# Swaps at a nanobody's interface with a phage transcriptional regulator

The nanobody covered a mostly helical surface on a phage transcriptional regulator from Enterobacterales, where aliphatic side chains lay beside short loops and acidic residues. All structures and binding changes described here were computed, and none was checked by experiment.

Target sequence: MKHPAVERAIQIAGSQKSLAVAIGRPQSLISSWLNCKKKVSAKSVPEIVDLTNGEVLAHELRPDLPRVFPAPKD

Starting nanobody: QVQLVESGGGLVQAGGSLRLSCAASGSISYIYRAGWYRQAPGKQRELVAVIFSNGRTDYADSVEGRSTISSDNAKNTVYLQLSSLKPEDTAVYYCNAIIRTSGPGGRVGEYWGQGTQVTVSS

Folding the sequences together gives this model.
Amino acid sequence: MKHPAVERAIQIAGSQKSLAVAIGRPQSLISSWLNCKKKVSAKSVPEIVDLTNGEVLAHELRPDLPRVFPAPKD
Amino acid sequence: QVQLVESGGGLVQAGGSLRLSCAASGSISYIYRAGWYRQAPGKQRELVAVIFSNGRTDYADSVEGRSTISSDNAKNTVYLQLSSLKPEDTAVYYCNAIIRTSGPGGRVGEYWGQGTQVTVSS
Repeated sequence: MKHPAVERAIQIAGSQKSLAVAIGRPQSLISSWLNCKKKVSAKSVPEIVDLTNGEVLAHELRPDLPRVFPAPKD
Repeated sequence: QVQLVESGGGLVQAGGSLRLSCAASGSISYIYRAGWYRQAPGKQRELVAVIFSNGRTDYADSVEGRSTISSDNAKNTVYLQLSSLKPEDTAVYYCNAIIRTSGPGGRVGEYWGQGTQVTVSS
């Protein structure tokens, strides 16, 4: 099972390694997020949103935390 | 619709410097990643340098300390400054970018330039 928002972030960055470099995290952590072995680190959520210019949204990265990362309003 | 146009290649003596430019034109909404790859005769294409939209960069070990990638977002242009050039740097250099196109049907795509020859003589 793949995390669809992480997969989109990887595509935008070009690769798992590129995403890791772009957000300053180890590639192994990116892999663990992609395969749903670990949840996306909360501190990395805004970095991924900014890197992708909002193509990937915070609530998509951590749908389990809707009060911390709510879906955007109009 | 999106075109990457490289410039700045040519013949240079060992120890010299060169500045490559890549201008992106067309219906561009956002550039997520831009960079340079190179391919020497008989070798596989390799990453040289990349810059991300947040300003972070990555360099191949072979050019670390001798290269600087930068961008001018107002001009949709990325630059690669190469210094202390060696004959081993001789290659075709390709601009590469991941771009969201603007307008109806806009999408994220990967784009390549035509390549520019860099030749370093001893």

Numbering runs sequentially along each chain, without an antibody scheme. A script chose the swaps, building each mutant on the baseline, the best design so far.

## Y30G and T57E

Binder Tyr30 in CDR1 rested against target Asn53, and Thr57 in CDR2 grazed target Val21. The predicted binding call was a large loss, so the starting design remained the baseline. No reliable bound model emerged. Glycine may have cost contact surface and loosened the loop, though the added charge could also have mattered.

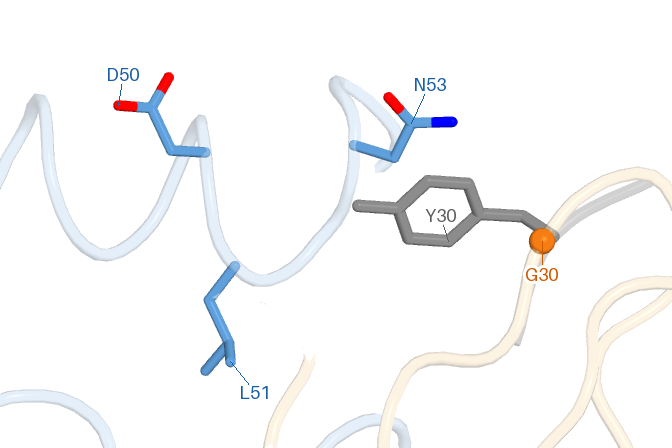
Y30G near target Asp50, Leu51 and Asn53, with the old side chain gray, the new one orange and target residues blue. Only one of the repeated predictions is pictured each time, with dashes for its possible hydrogen bonds; the text follows the consensus of the predictions, so the two can differ.

## R33Y and I98Y

Binder Arg33 in CDR1 brushed target Ala13 and Ser18, while Ile98 in CDR3 lay against target Ile12. The computed verdict was a large loss, and neither swap was kept. The mutant could not be placed with confidence. Two new rings may have crowded this stretch of the target.

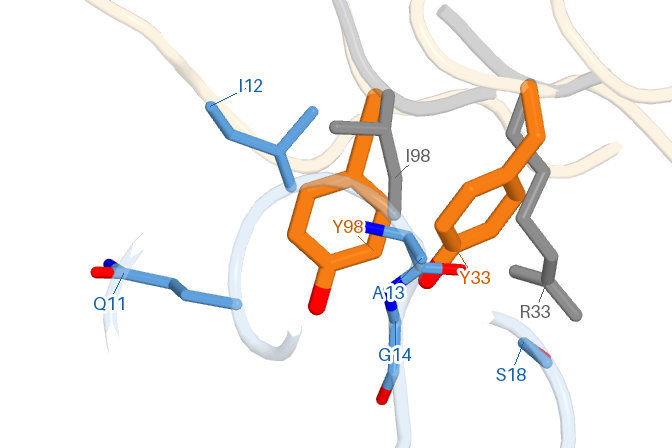
I98Y and R33Y laid onto the baseline pose, near target Ile12, Ala13 and Ser18.

## F52Y and S53Y

In CDR2, Phe52 covered target Ser18, Val21, Ala22 and Leu51, and binder Ser53 hydrogen-bonded to that leucine's backbone. This mutant was predicted to grip far worse and was dropped. Its pose was uncertain. A hydroxyl on the largely nonpolar patch, or a bulky ring next door, may have fitted poorly.

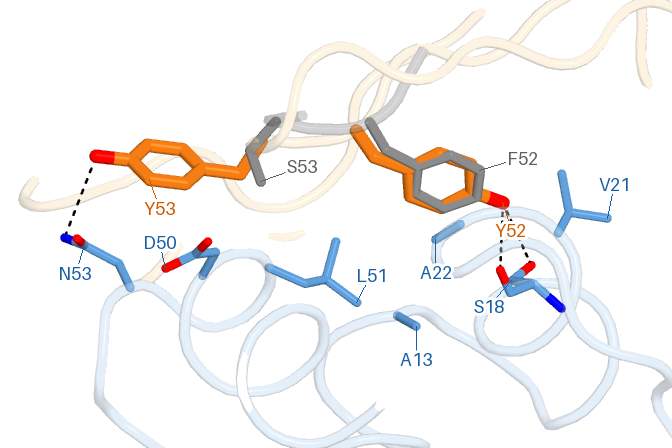
F52Y and S53Y near target Val21, Ala22 and Leu51.

## Y30F and T101S

Binder Tyr30 leaned on target Asn53, whereas Thr101 in CDR3 had no lasting contact. The predicted call was a gain, and both swaps entered the baseline. Phe30 still met target Asn53, and Ser101 made no stable contact either. The tyrosine hydroxyl seemed dispensable, but the contacts did not explain the gain.

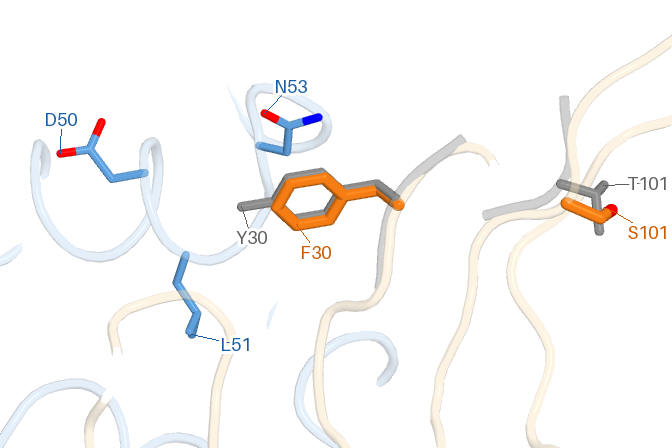
Y30F and T101S, with target Asp50, Leu51 and Asn53.

## S53R and I98R

Binder Ser53 bonded to the backbone of target Leu51, and binder Ile98 touched target Ile12. The modelled verdict was a large loss, leaving the baseline unchanged. With no dependable pose, there were no contacts to show whether one arginine or the combination was responsible.

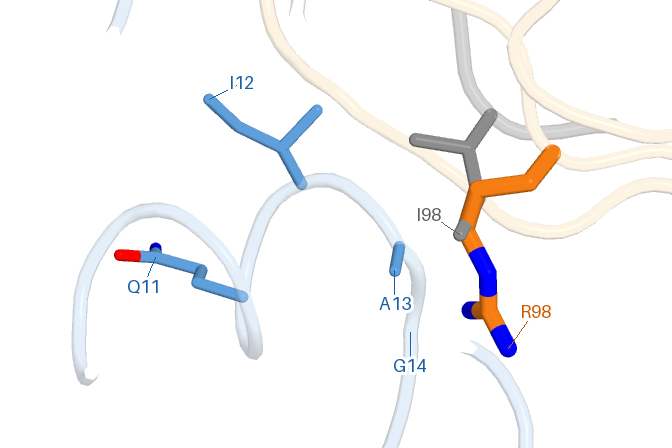
I98R beside target Gln11, Ile12, Ala13 and Gly14.

## F30L and R100F

Binder Phe30 contacted target Asn53, and Arg100 in CDR3 formed a salt bridge with target Glu55. The mutant was expected to grip far worse and was discarded. Its placement was unresolved. Phenylalanine cannot pair with a carboxylate, a plausible cost, although losing the ring at position 30 may have contributed.

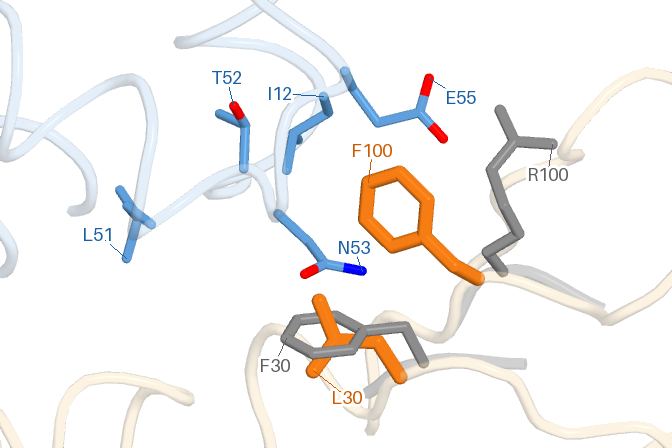
R100F and F30L overlaid on the baseline pose, near target Asn53 and Glu55.

## I98R and V108F

In CDR3, Ile98 sat against target Ile12, while Val108 had no consistent partner. The computed call was a large loss, and the baseline stood. No convincing complex was found, leaving the effects of added charge and added bulk unseparated.

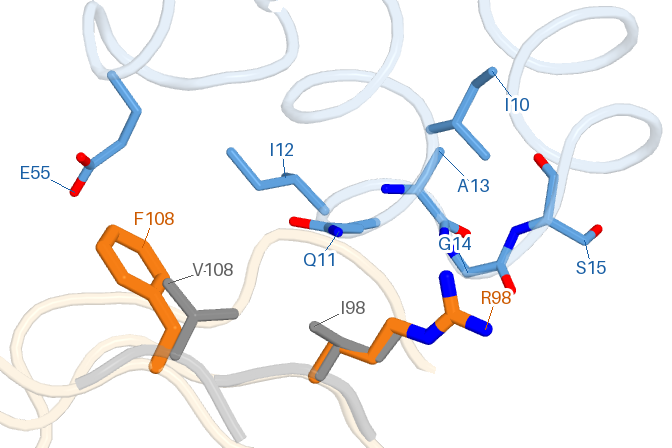
V108F and I98R laid onto the baseline pose, near target Gln11, Ile12 and Ala13.

## F30Y and N54E

Binder Phe30 met target Asn53, and Asn54 in CDR2 hydrogen-bonded to the backbone of target Ala22. The predicted verdict was a large loss, so both swaps were dropped. The pose was unreliable. Tyr30 had been accommodated at the start, so suspicion fell on glutamate, which is longer than asparagine and lacks its hydrogen-bond donor.

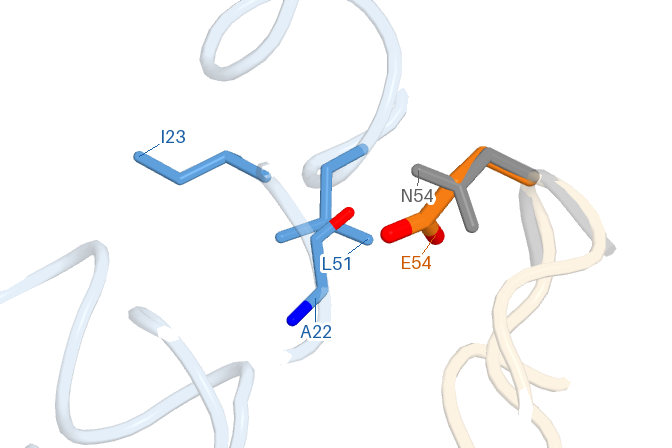
N54E overlaid on the baseline pose, near target Ala22, Ile23 and Leu51.

## Y32F and I98R

Tyr32 in CDR1 touched target Ile12, Thr52 and Glu55, hydrogen-bonding to the last, and binder Ile98 shared the Ile12 contact. The modelled grip was far worse, and the baseline held. No trustworthy pose resulted. The lost hydroxyl or an arginine poorly suited to its neighbours could have been responsible.

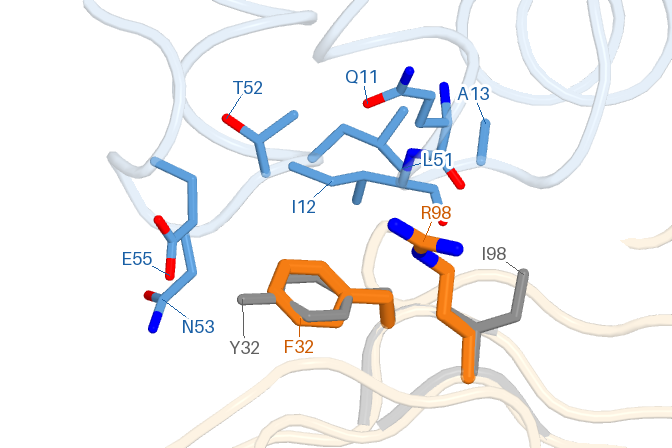
Y32F and I98R laid onto the baseline pose, near target Ile12, Thr52 and Glu55.

## R33Y and I98R

Binder Arg33 skimmed target Ala13, Gly14 and Ser18, and binder Ile98 rested on target Ile12. The predicted call was a gain, making this mutant the baseline.

Tyr33 only brushed the target, but Arg98 hydrogen-bonded to the backbone of target Gln11 and Ile12 and lay over Ala13 and Gly14. In CDR2, Phe52 traded target Ser18 for Leu51, Asn54 reached target Asp50, and Arg56 reached target Gly24.

Arginine suits the free carbonyls at a helix end. The earlier Arg98 mutants had all retained Arg33, so removing that charge may have relieved repulsion, though each had also carried another swap.

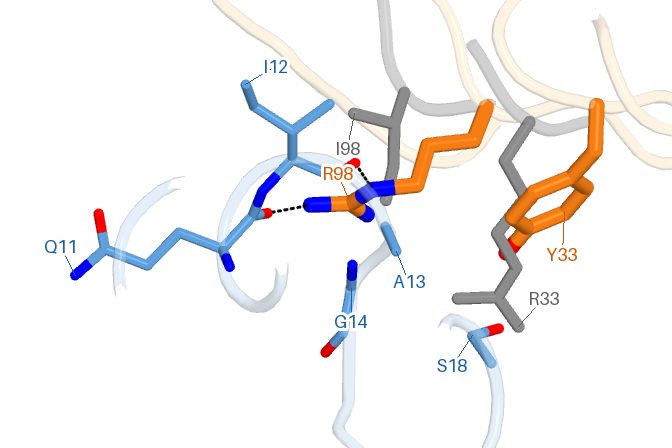
I98R and R33Y beside target Gln11, Ile12, Ala13, Gly14 and Ser18.

## Y32F and R56K

Binder Tyr32 touched target Ile12 and Thr52 and hydrogen-bonded to Glu55. Binder Arg56 lay along target Ala22, Ile23 and Gly24, bonding to the Ala22 backbone and forming a salt bridge with Glu47. The computed verdict was a large loss, and neither swap was kept.

Phe32 stayed in contact but lost the hydrogen bond, and Lys56 touched only target Ala22. Binder Asn54 and Arg98 also lost target Asp50 and Ala13, respectively. Lysine apparently could not reproduce the network of arginine's broad guanidinium group.

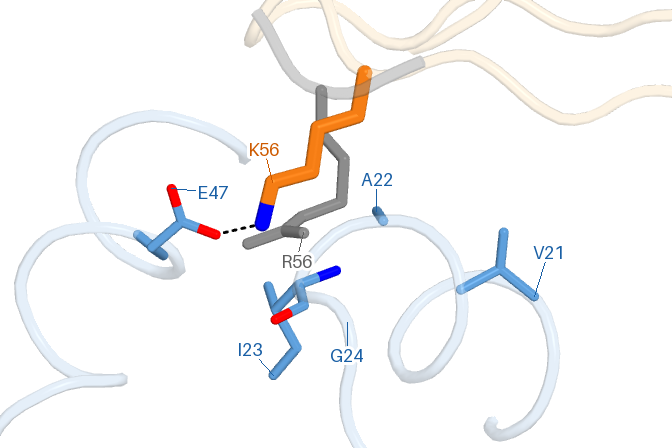
R56K near target Ala22, Ile23, Gly24 and Glu47.

## R56S and R98E

Binder Arg56 engaged target Ala22 through Gly24 and Glu47, while binder Arg98 spanned target Gln11 through Gly14. This mutant was predicted to grip far worse and was set aside. It had no credible pose. Serine was probably too short for the salt bridge, and glutamate cannot donate hydrogen bonds to carbonyls.

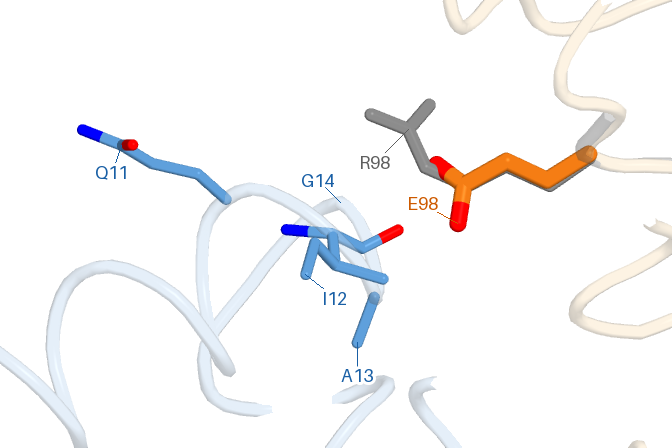
R98E overlaid on the baseline pose, near target Gln11 through Gly14.

## N54D and V108D

Binder Asn54 bonded to the backbones of target Ala22 and Glu47 and touched Asp50, while binder Val108 grazed target Ile12. The modelled call was a large loss, leaving the baseline intact. The pose was uncertain. Asp54 would lack the amide donor and face acidic neighbours, although Asp108 might also have hurt.

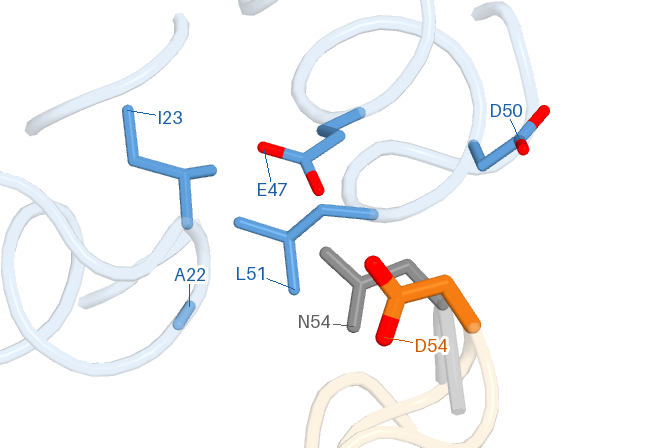
N54D laid onto the baseline pose, near target Ala22, Glu47 and Asp50.

## Y33R and S53A

Binder Tyr33 lightly met target Ala13 and Ser18, and binder Ser53 bonded to the target's Leu51 backbone. The predicted verdict was a large loss, and the mutant was dropped. It could not be positioned reliably. Restoring Arg33 alongside Arg98 may have revived repulsion, while alanine removed a hydrogen-bonding hydroxyl.

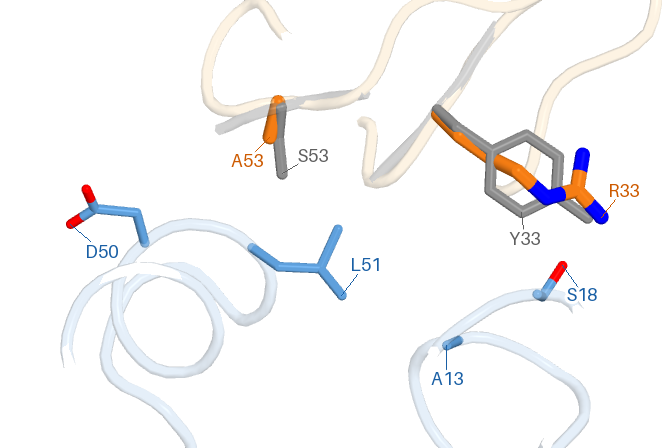
S53A and Y33R overlaid on the baseline pose, near target Ala13, Ser18 and Leu51.

## F30H and F52A

Binder Phe30 touched target Asn53, and binder Phe52 covered target Val21, Ala22 and Leu51. The computed grip was far worse, so the baseline stayed. No dependable complex emerged. Alanine probably left the hydrophobic patch uncovered, but histidine's share was unknown.

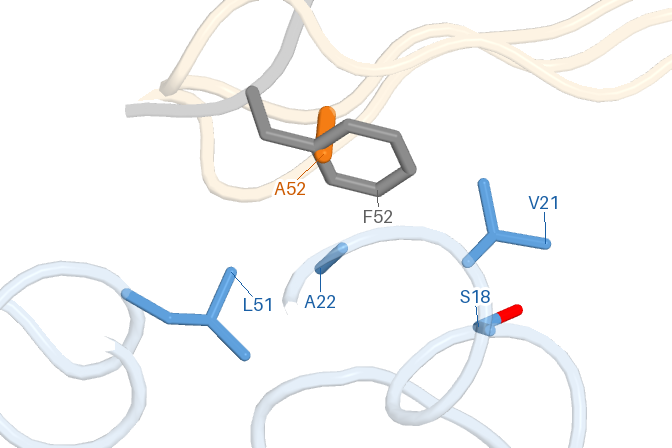
F52A near target Ser18, Val21, Ala22 and Leu51.

## Y32I and S53R

Binder Tyr32 contacted target Ile12, Thr52 and Glu55, and binder Ser53 bonded to the backbone of target Leu51. The predicted call was a gain, and both swaps joined the baseline.

Ile32 gave up the hydrogen bond to target Glu55 and nestled against Ile12 and Leu51, a good match for its branched hydrocarbon. Binder Arg53 lay along target Leu51 and Asn53, hydrogen-bonding to the latter. Binder Phe30 added target Thr52 and Glu55. The smaller residue at 32 may have let its neighbours settle, but neither swap was tested alone.

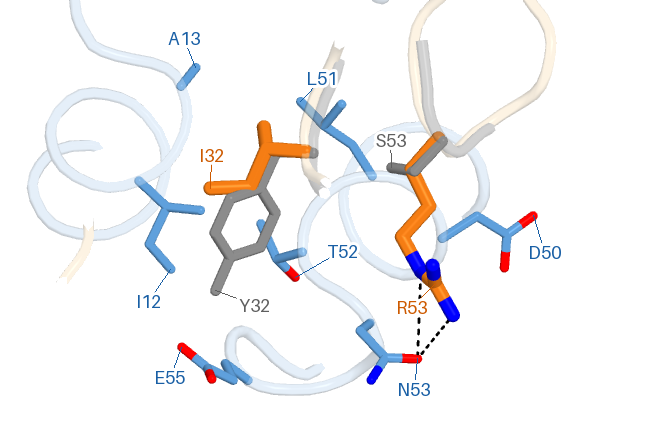
Y32I and S53R near target Ile12, Leu51, Asn53 and Glu55.

## R98V and V108F

Binder Arg98 bonded to the backbone of target Gln11 and Ile12 and covered Ala13 and Gly14, while binder Val108 brushed target Ile12. The modelled verdict was a large loss, and neither swap was retained. The pose was unresolved. Valine's inability to replace those bonds was a likely cause, though Phe108 may have added crowding.

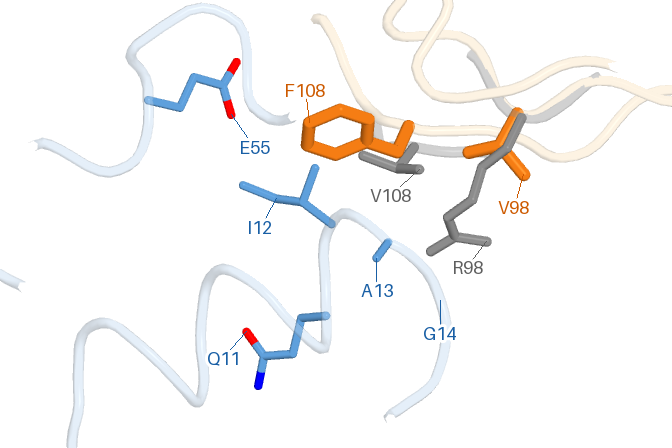
R98V and V108F laid onto the baseline pose, near target Gln11 through Gly14.

## What the predictions favored

The best design came from the Y32I and S53R mutant. It carried Y30F, Y32I, R33Y, S53R, I98R and T101S, had a confidently modelled interface, and was predicted to bind far better than the start.

Final nanobody: QVQLVESGGGLVQAGGSLRLSCAASGSISFIIYAGWYRQAPGKQRELVAVIFRNGRTDYADSVEGRSTISSDNAKNTVYLQLSSLKPEDTAVYYCNARIRSSGPGGRVGEYWGQGTQVTVSS

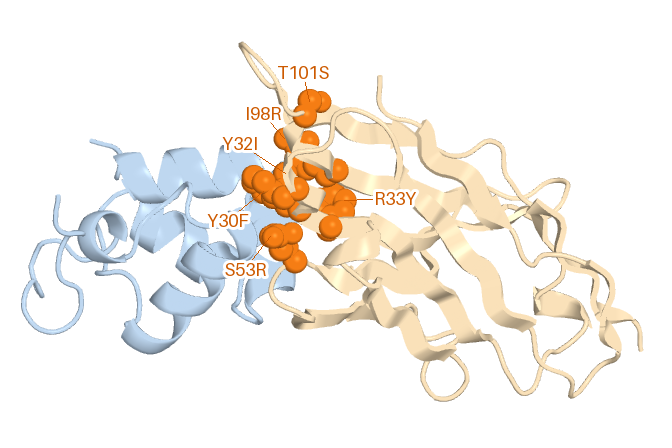
The final complex, with the target pale blue, the binder pale orange and side chains changed from the start as orange spheres.

The predictions favored a nonpolar centre: binder Phe52 over target Val21, Ala22 and Leu51, binder Ile32 against target Ile12 and Leu51, and binder Phe30 alongside. Around it they favored hydrogen-bond donors, with binder Asn54, Arg56 and Arg98 engaging target backbone and binder Arg53 reaching target Asn53. Binder Arg56 and Arg100 paired with target Glu47 and Glu55, respectively.

They disfavored mutants with acids at binder positions 54 or 98, replacements for Phe52, Arg56 or Arg100, or arginines at both 33 and 98. Because swaps came in pairs, these preferences remained inferences, and context mattered: Arg98 was favored only with Tyr33, and Arg53 only in a design that also carried Ile32 and Tyr33.